Fitting a helical minibinder to a polyketide cyclase

A binder for this site on a polyketide cyclase from Natrialbaceae faced a mixed chemical problem. The surface ran from a helix across neighboring strands and loops, with methionine, valine and tyrosine side chains lying among charged and polar ones. Covering nonpolar groups is generally favorable, but polar groups that lose their water need new partners in return.

The target sequence was: MSDDRPVAVTLENRLMSNGYYVTDYEETDGGIDLTYEAVSESETVTSHEVGVVVRTVLTIDDEREDWNPGRLEVTSTTTDGSVRGRWHVEASWFRELAGGLSSLEFSERVLETVRTPLEE

The starting binder, a 65-residue protein of three helices, was: SREAQLEKEFKKYLDALRKKGLLKKVNFKGAKTNREQFRAAFKYFAKSKEGRKQFIKTLKEAQAQ

Predicted starting complex, target first:
């Protein structure tokens, strides 16, 4: 299957096949603001779905030598629009991962950014 | 355009769901585009664990082709 389409199309397509329907996508200063709905039993963002989104971005990066991820800002919602949580990845964290930062330390940083409505 | 390209992907998924007979009970009232029809299916199948499982399985199979 060809992945010569824009990053936005590839990302949305791969997320929807994992049960994440993208409702908003914006590019700003090399970064991505992403909102998706999840088909999930959980009312709040899970570490699993964070991993799916991050891995999808990293896989696209690996496939496209002419593209690197910037800051990724993410909002997860239920199918009726209720916020399940927000999280982000700093652009520098993607670069540090490529430069040898361990996967464990990278993941810990990302998960520390997760904020859910129950914590607000 | 991105939306024109995504319409092709939505059609691909809808065709796969239709082949399996999974769209028979989905209400498409007011849904004109493939995106809108896909969203109606998405919401329908989100209602139960088995619905979600079958939906995602079908989408992944269609994406792999």
């Amino acid at each position: 299957m060809s992945d010569d389409r824009p990053v936005a199309v590839t990302l949305e397509n791969r997320l929807m096949s994992n049960g994440y329907y993208v409702t908003d996508y914006e590019e700003t200063d090399g970064g991505i603001d992403l909102t998706y709905e999840a088909v999930s039993e959980s009312e709040t963002v899970t570490s699993h779905e964070v991993g799916v989104v991050v891995r999808t971005v990293l896989t696209i990066d690996d496939e496209r030598e002419d593209w690197n991820p910037g800051r990724l800002e993410v909002t997860s919602t239920t199918t009726d629009g209720s916020v399940r949580g927000r999280w982000h990845v700093e652009a520098s964290w993607f670069r540090e991962l490529a430069g040898g930062l361990s996967s464990l330390e990278f993941s810990e940083r990302v998960l520390e950014t997760v904020r859910t409505p129950l914590e607000e | 355009s991105r939306e024109a390209q995504l319409e092709k992907e939505f059609k691909k998924y809808l065709d796969a769901l239709r082949k399996k007979g999974l769209l028979k009970k989905v209400n498409f009232k007011g849904a004109k585009t493939n995106r809108e029809q896909f969203r109606a299916a998405f919401k329908y199948f989100a209602k139960s664990k088995e619905g979600r499982k079958q939906f995602i399985k079908t989408l992944k199979e269609a994406q792999a082709q």

All structures were computed, and every change in binding reflected a prediction of interface quality rather than a measurement. Each mutant was made from, and compared with, the best design so far, called the baseline. Mutations always refer to the binder.

The first mutation, E9D, shortened a glutamate in binder helix 1 that formed a salt bridge with target R5 and rested against target N13. Predicted affinity was higher, and the mutant became the baseline. Aspartate kept the same partners, so the local contacts did not explain the gain. One possibility is that a shorter side chain gave up less freedom of movement to form the same bridge.

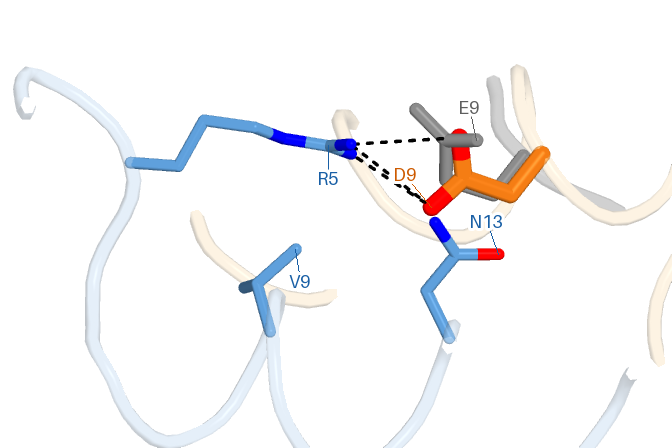
E9D is shown with the old side chain in gray, the new one in orange, and target R5, V9 and N13 in blue. Each close-up shows one of several predicted models, with close polar atoms joined by dashes; the discussion ignores those that don't recur across predictions.

One turn away, Q5L replaced a glutamine that hydrogen-bonded to target R5 and touched target V9. The predicted effect was positive, and the mutation was carried forward. Leucine gave up the hydrogen bonding but stayed against the valine, while binder D9 gained a hydrogen bond to target N13. A nonpolar neighbor probably suited the valine, and exposed hydrogen bonds are often worth little because water competes for them.

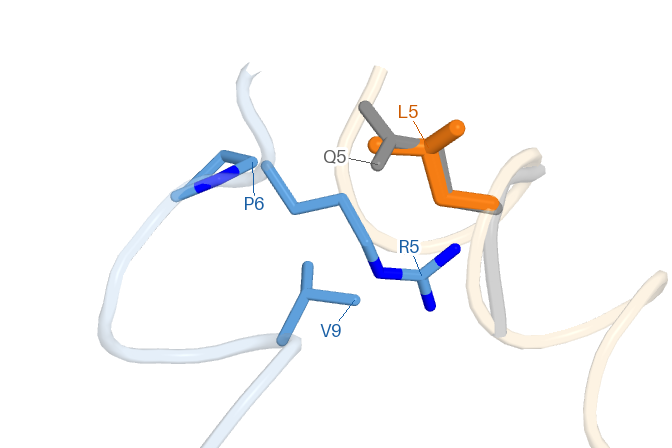
Q5L is shown beside target R5, P6 and V9.

The next mutant combined L5E, at the leucine lying on target V9, with Q63R, at a helix 3 glutamine hydrogen-bonded to target S17. Predicted affinity was about the same, so the baseline stood. The glutamate formed a salt bridge with target R5, while the arginine kept the serine bond but approached the like charge of target R14. A gain and a penalty may have canceled, although neither mutation was tested alone.

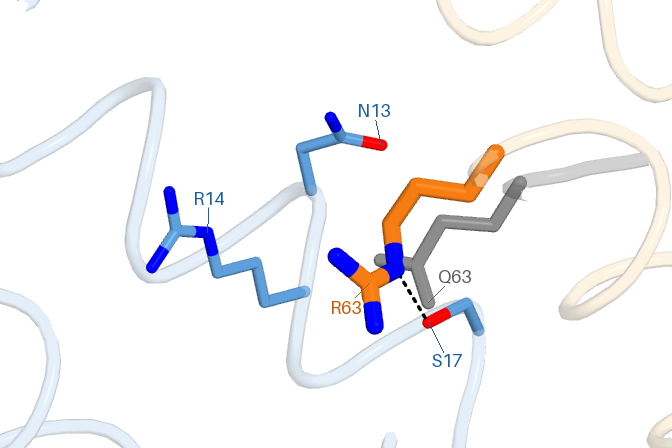
Q63R is shown with target N13, R14 and S17.

D9F put an aromatic ring in place of the aspartate that paired with target R5 and hydrogen-bonded to target N13. Predicted affinity was lower. Phenylalanine lay against target R5, V9 and N13 but could make neither polar interaction, and the added surface apparently did not repay their loss.

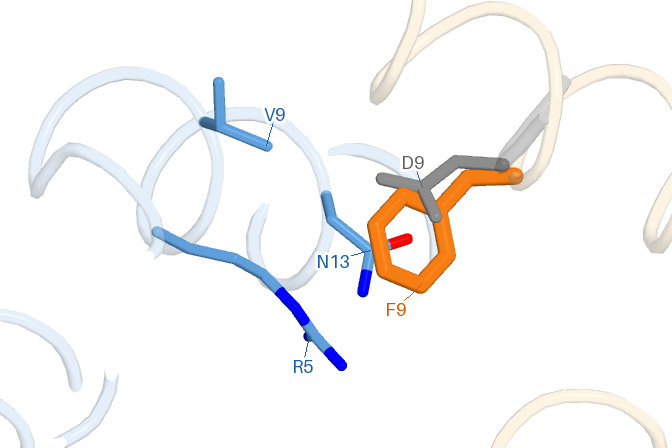
D9F is shown with target R5, V9 and N13.

In helix 2, R39N exchanged an arginine that lay along target Y21 and formed a salt bridge with target E37. The predicted effect was negative. Asparagine still touched the tyrosine, but it was short and neutral, and the vanished bridge to the target's strand was the likely cost.

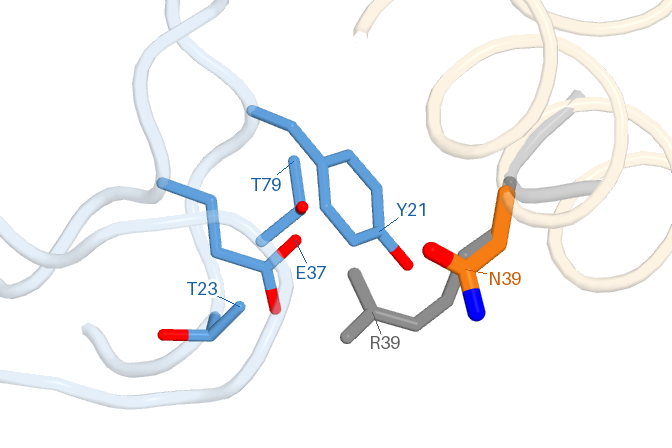
R39N is shown near target Y21, E37 and T79.

R35M changed another helix 2 arginine, which paired with target E12 and hydrogen-bonded to target Y21. Predicted affinity was far lower. Methionine only grazed the tyrosine, and binder R2 took up target E12 while losing its own bridge to target E27. Methionine has much of arginine's length, so the result suggested that the charged, hydrogen-bonding tip was what mattered.

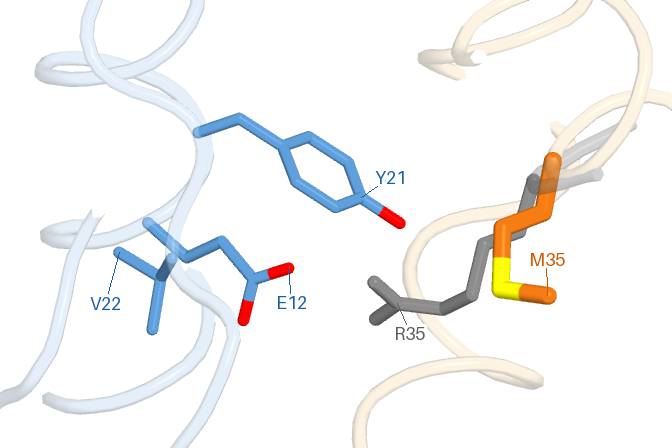
R35M is shown with target E12, Y21 and V22.

L59N placed an amide where a helix 3 leucine rested on target S17. This had a negative predicted effect. Asparagine still touched the serine, and the only loss was the distant hydrogen bond from binder D9 to target N13, so the contacts offered little explanation. Leucine may have provided better nonpolar cover or a steadier helix.

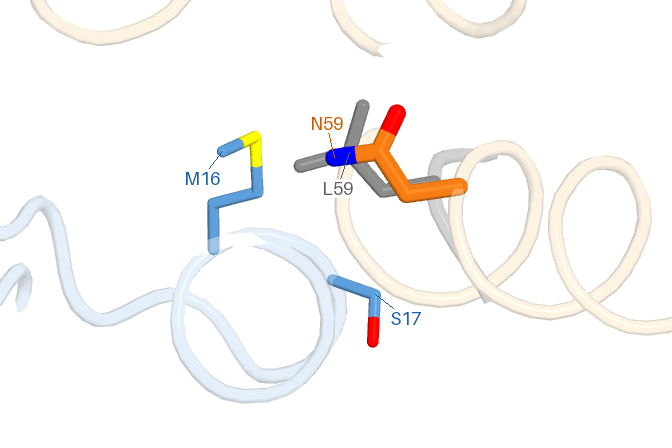
L59N is shown beside target M16 and S17.

F42L trimmed a helix 2 ring that spread over target G19, Y21, E37, A38, V39 and T79. The predicted effect was neutral, and phenylalanine was retained. Leucine covered a smaller area but still reached target Y21, V39 and T79, which may have been the useful part of the patch.

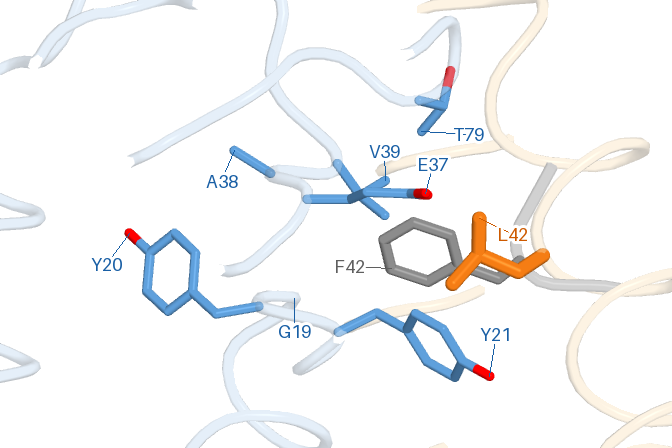
F42L is shown among target G19, Y21, E37, A38, V39 and T79.

A46W enlarged a helix 2 alanine that touched target V39. Predicted affinity came out lower. Tryptophan reached target N18 and G19 as well, but elsewhere binder F10 left target Y21, binder Y13 left target S17, and binder R2 lost its bridge to target E27. The bulky ring probably shifted the way the whole binder sat, a reminder to look beyond the mutated residue.

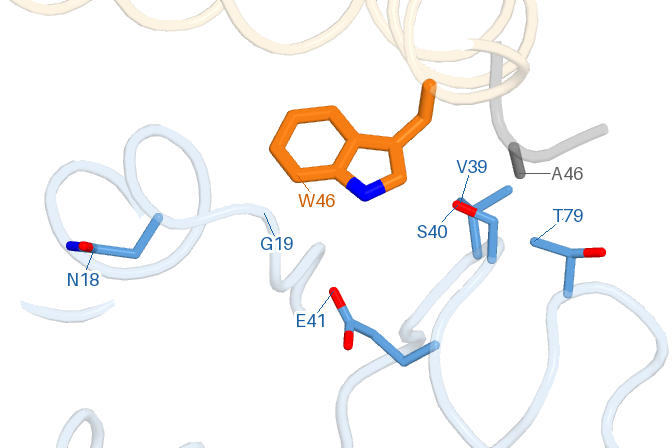
A46W is shown near target N18, G19 and V39.

Another mutant paired R35M, at the arginine that engaged target E12 and Y21, with I56T, at a helix 3 isoleucine nestled against target N18, G19 and V39. The predicted effect was strongly negative. Methionine again scarcely reached the tyrosine, and threonine only brushed target S17, N18 and G19. Since R35M alone had produced a large predicted drop, the part played by I56T could not be judged.

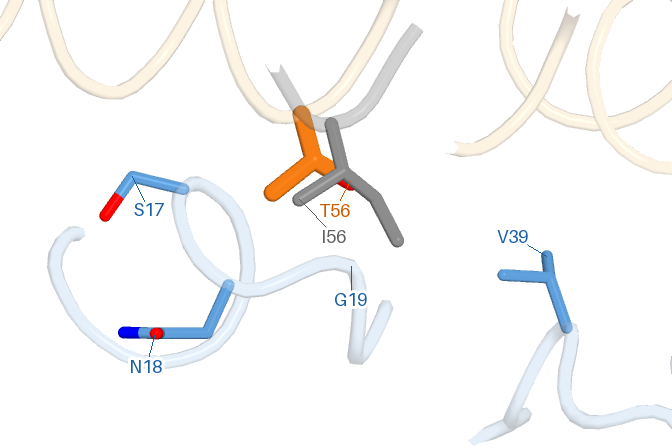
I56T is shown with target S17, N18, G19 and V39.

Y13I replaced a helix 1 tyrosine that hydrogen-bonded to target N13 and lay across target N13, M16 and S17. The mutant had lower predicted affinity. Isoleucine made only glancing contact with the methionine, which suggested that a short side chain, branched close to the backbone, could not span the gap to the target's helix.

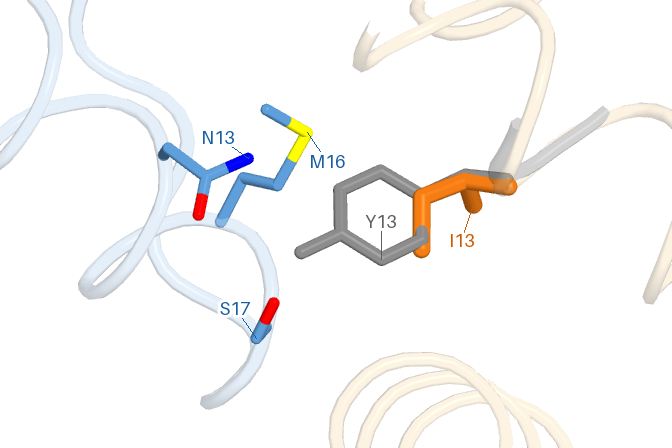
Y13I is shown facing target N13, M16 and S17.

K49E reversed the charge of a helix 3 lysine that touched target E41. Predicted affinity was essentially unchanged, and the mutation was not kept. The glutamate found no lasting partner on the target. The lysine had not formed a salt bridge despite the nearby acid, so it had probably contributed little.

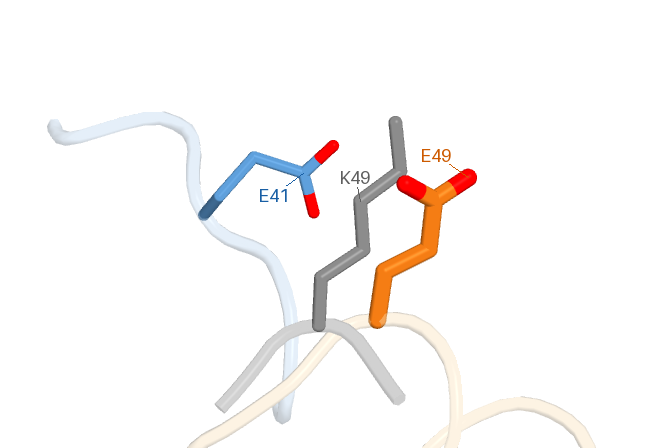
K49E is shown near target E41.

D9G removed the side chain that linked helix 1 to target R5 and N13. Predicted affinity was much lower. Glycine had no salt bridge and hardly met the asparagine. Like phenylalanine at this position it lacked the charge, but it also offered almost no surface and tends to loosen helices, which could account for the larger penalty.

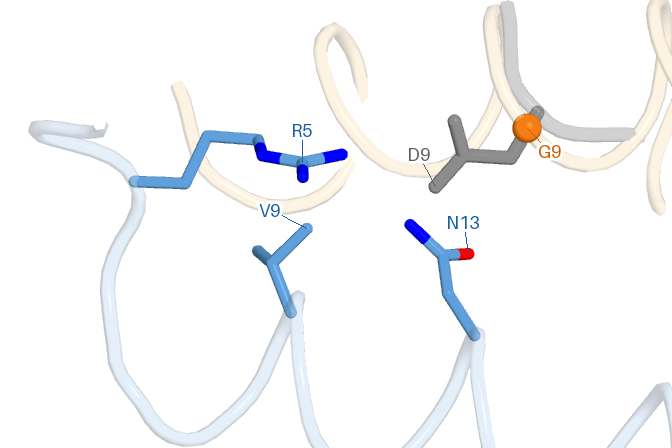
D9G is shown with target R5, V9 and N13.

D9E lengthened that same aspartate, the partner of target R5 and N13, and came with K53E, at a helix 3 lysine with no regular target contact. Together they had a negative predicted effect. Binder E9 kept both the salt bridge and the hydrogen bond, and binder E53 stayed off the target. The result agreed with the earlier preference for aspartate, though the charge reversal may also have contributed.

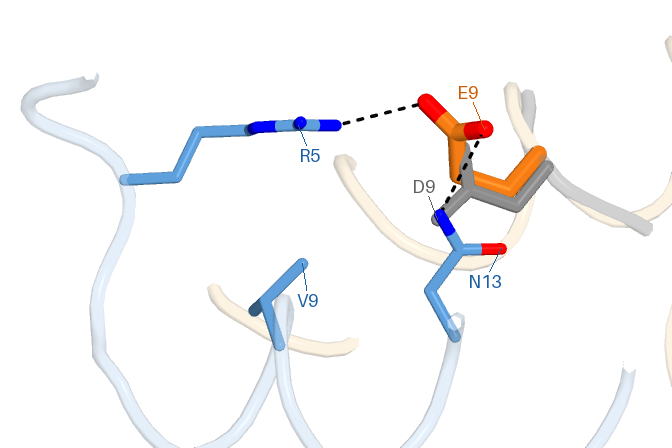
D9E is shown beside target R5, V9 and N13.

F42I and L59Y were tried together, changing the ring that covered the patch around target Y21 and V39 and the leucine on target S17. Predicted affinity was far lower. Isoleucine touched only target Y21. The new tyrosine hydrogen-bonded to target N13 and reached target M16, but binder F10 and Y13 lost their hold on that methionine. Either the uncovered patch or the rearrangement around the methionine could have been responsible.

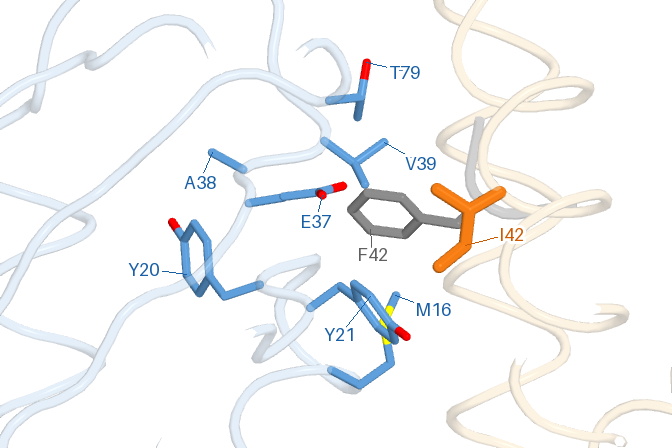
F42I is shown among target M16, Y21, E37, V39 and T79.

Y13F removed the hydroxyl from the tyrosine that contacted target N13, M16 and S17, and in the same mutant F38L reduced a helix 2 ring lying on target M16 and Y21. Predicted affinity was far higher, and this became the baseline. Binder F13 lost the hydrogen bond but stayed on target N13 and M16, and binder L38 kept the methionine contact. Meanwhile, binder R35 settled against target Y21, and binder R39 gained a hydrogen bond to the backbone of target T79. Slightly smaller side chains may have let the helices seat more snugly, but the credit belonged to the pair, as neither was tested separately.

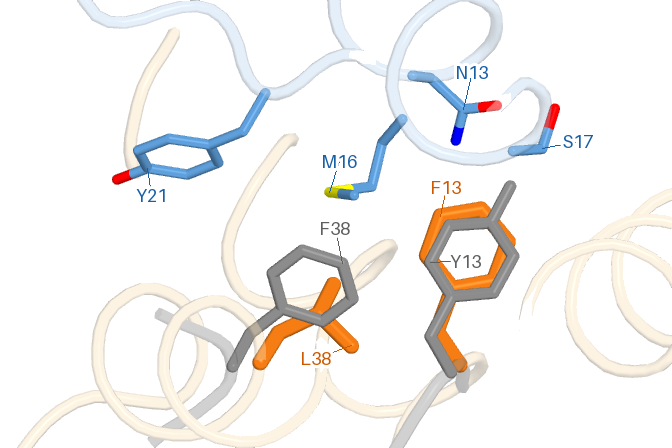
Y13F and F38L are shown with target N13, M16, S17 and Y21.

K60R altered a helix 3 lysine that touched target S17 and hydrogen-bonded to target N18. There was no appreciable predicted effect, and lysine stayed. Arginine made the same contacts, so either long, basic side chain appeared to serve.

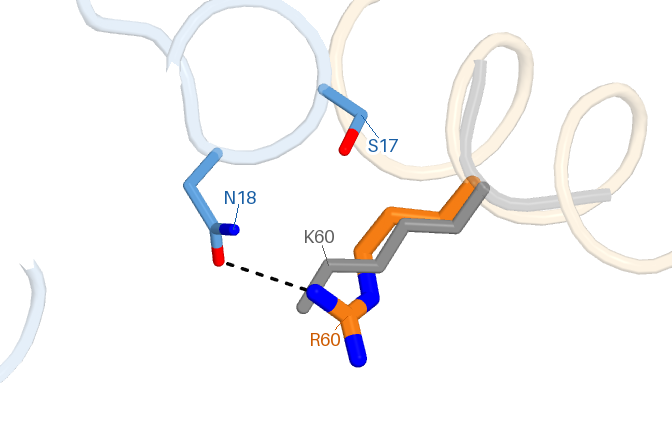
K60R is shown beside target S17 and N18.

Q63Y replaced the glutamine that, in this baseline, hydrogen-bonded to target N13 and S17. Predicted affinity was lower. Tyrosine leaned on those residues but hydrogen-bonded to target R14 instead, and the bonds from binder D9 to target N13 and from binder R39 to target T79 disappeared. A rigid ring probably fitted this polar edge less well than a flexible side chain.

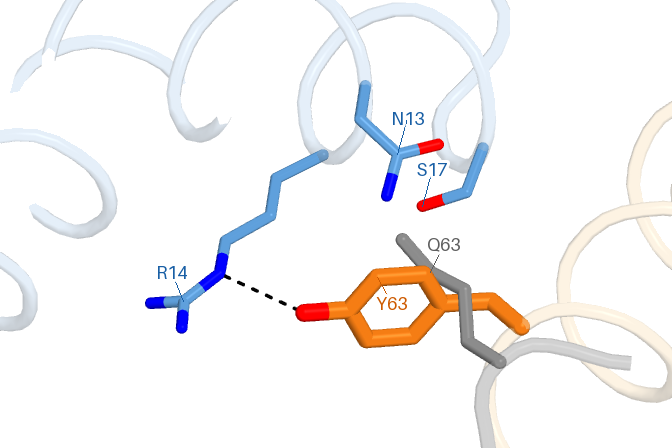
Q63Y is shown with target N13, R14 and S17.

L38Y, at the leucine on target M16, was combined with I56Q, at the isoleucine on target N18 and G19. The predicted effect was large and negative. Tyrosine touched target M16 and Y21, glutamine kept only target N18, and binder F10 and F13 lost contact with target E12 and N13, respectively. Renewed crowding at binder position 38 and poorer cover of the target's loop were both plausible causes, and this mutant could not separate them.

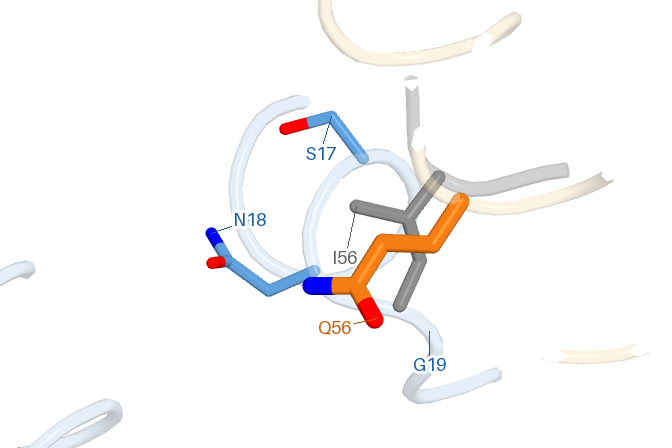
I56Q is shown near target S17, N18 and G19.

The best design overall carried Q5L, E9D, Y13F and F38L. Its predicted affinity was far higher than that of the starting binder, and its interface was modelled with confidence.

Its sequence was: SREALLEKDFKKFLDALRKKGLLKKVNFKGAKTNREQLRAAFKYFAKSKEGRKQFIKTLKEAQAQ

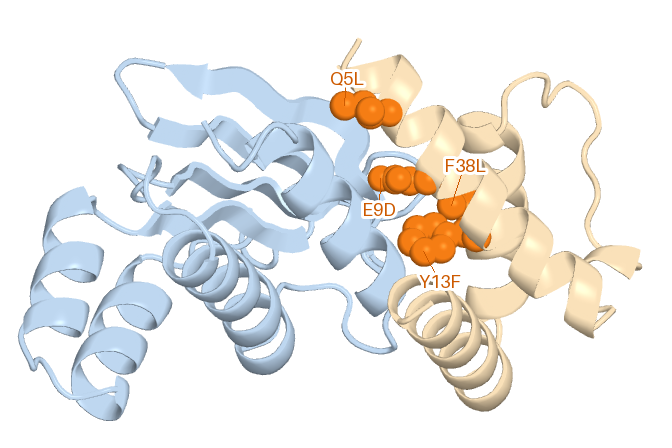
The final complex is shown with the target in pale blue, the binder in pale orange, and the side chains that differ from the start as orange spheres.

Taken together, the predictions favored a nonpolar center flanked by well-matched charges. On the binder, that meant an acid at position 9, preferably aspartate, for target R5 and N13, an arginine at 35 for target E12 and Y21, and an arginine at 39 for target E37. In the center, binder F10, F13, L38, F42, F55 and L59 surrounded target M16, with phenylalanine at 13 and leucine at 38 favored as a pair. Binder position 42 accepted phenylalanine or leucine, and leucine was preferred to glutamine at 5, beside target V9. Along the polar edge, binder Q63 and either lysine or arginine at 60 supplied hydrogen bonds, while the charge at 49 mattered little.

The predictions weighed against removing the binder's charges at 9, 35 or 39, and against isoleucine at 13, asparagine at 59, tryptophan at 46 and tyrosine at 63. Polar replacements for binder I56 appeared only in unfavorable double mutants, as did F42I, L59Y and L38Y, so the case against each was less certain. Large rings that reached more of the target often disturbed contacts elsewhere, and the predictions favored side chains just large enough to cover the nonpolar surface while leaving the salt bridges in place.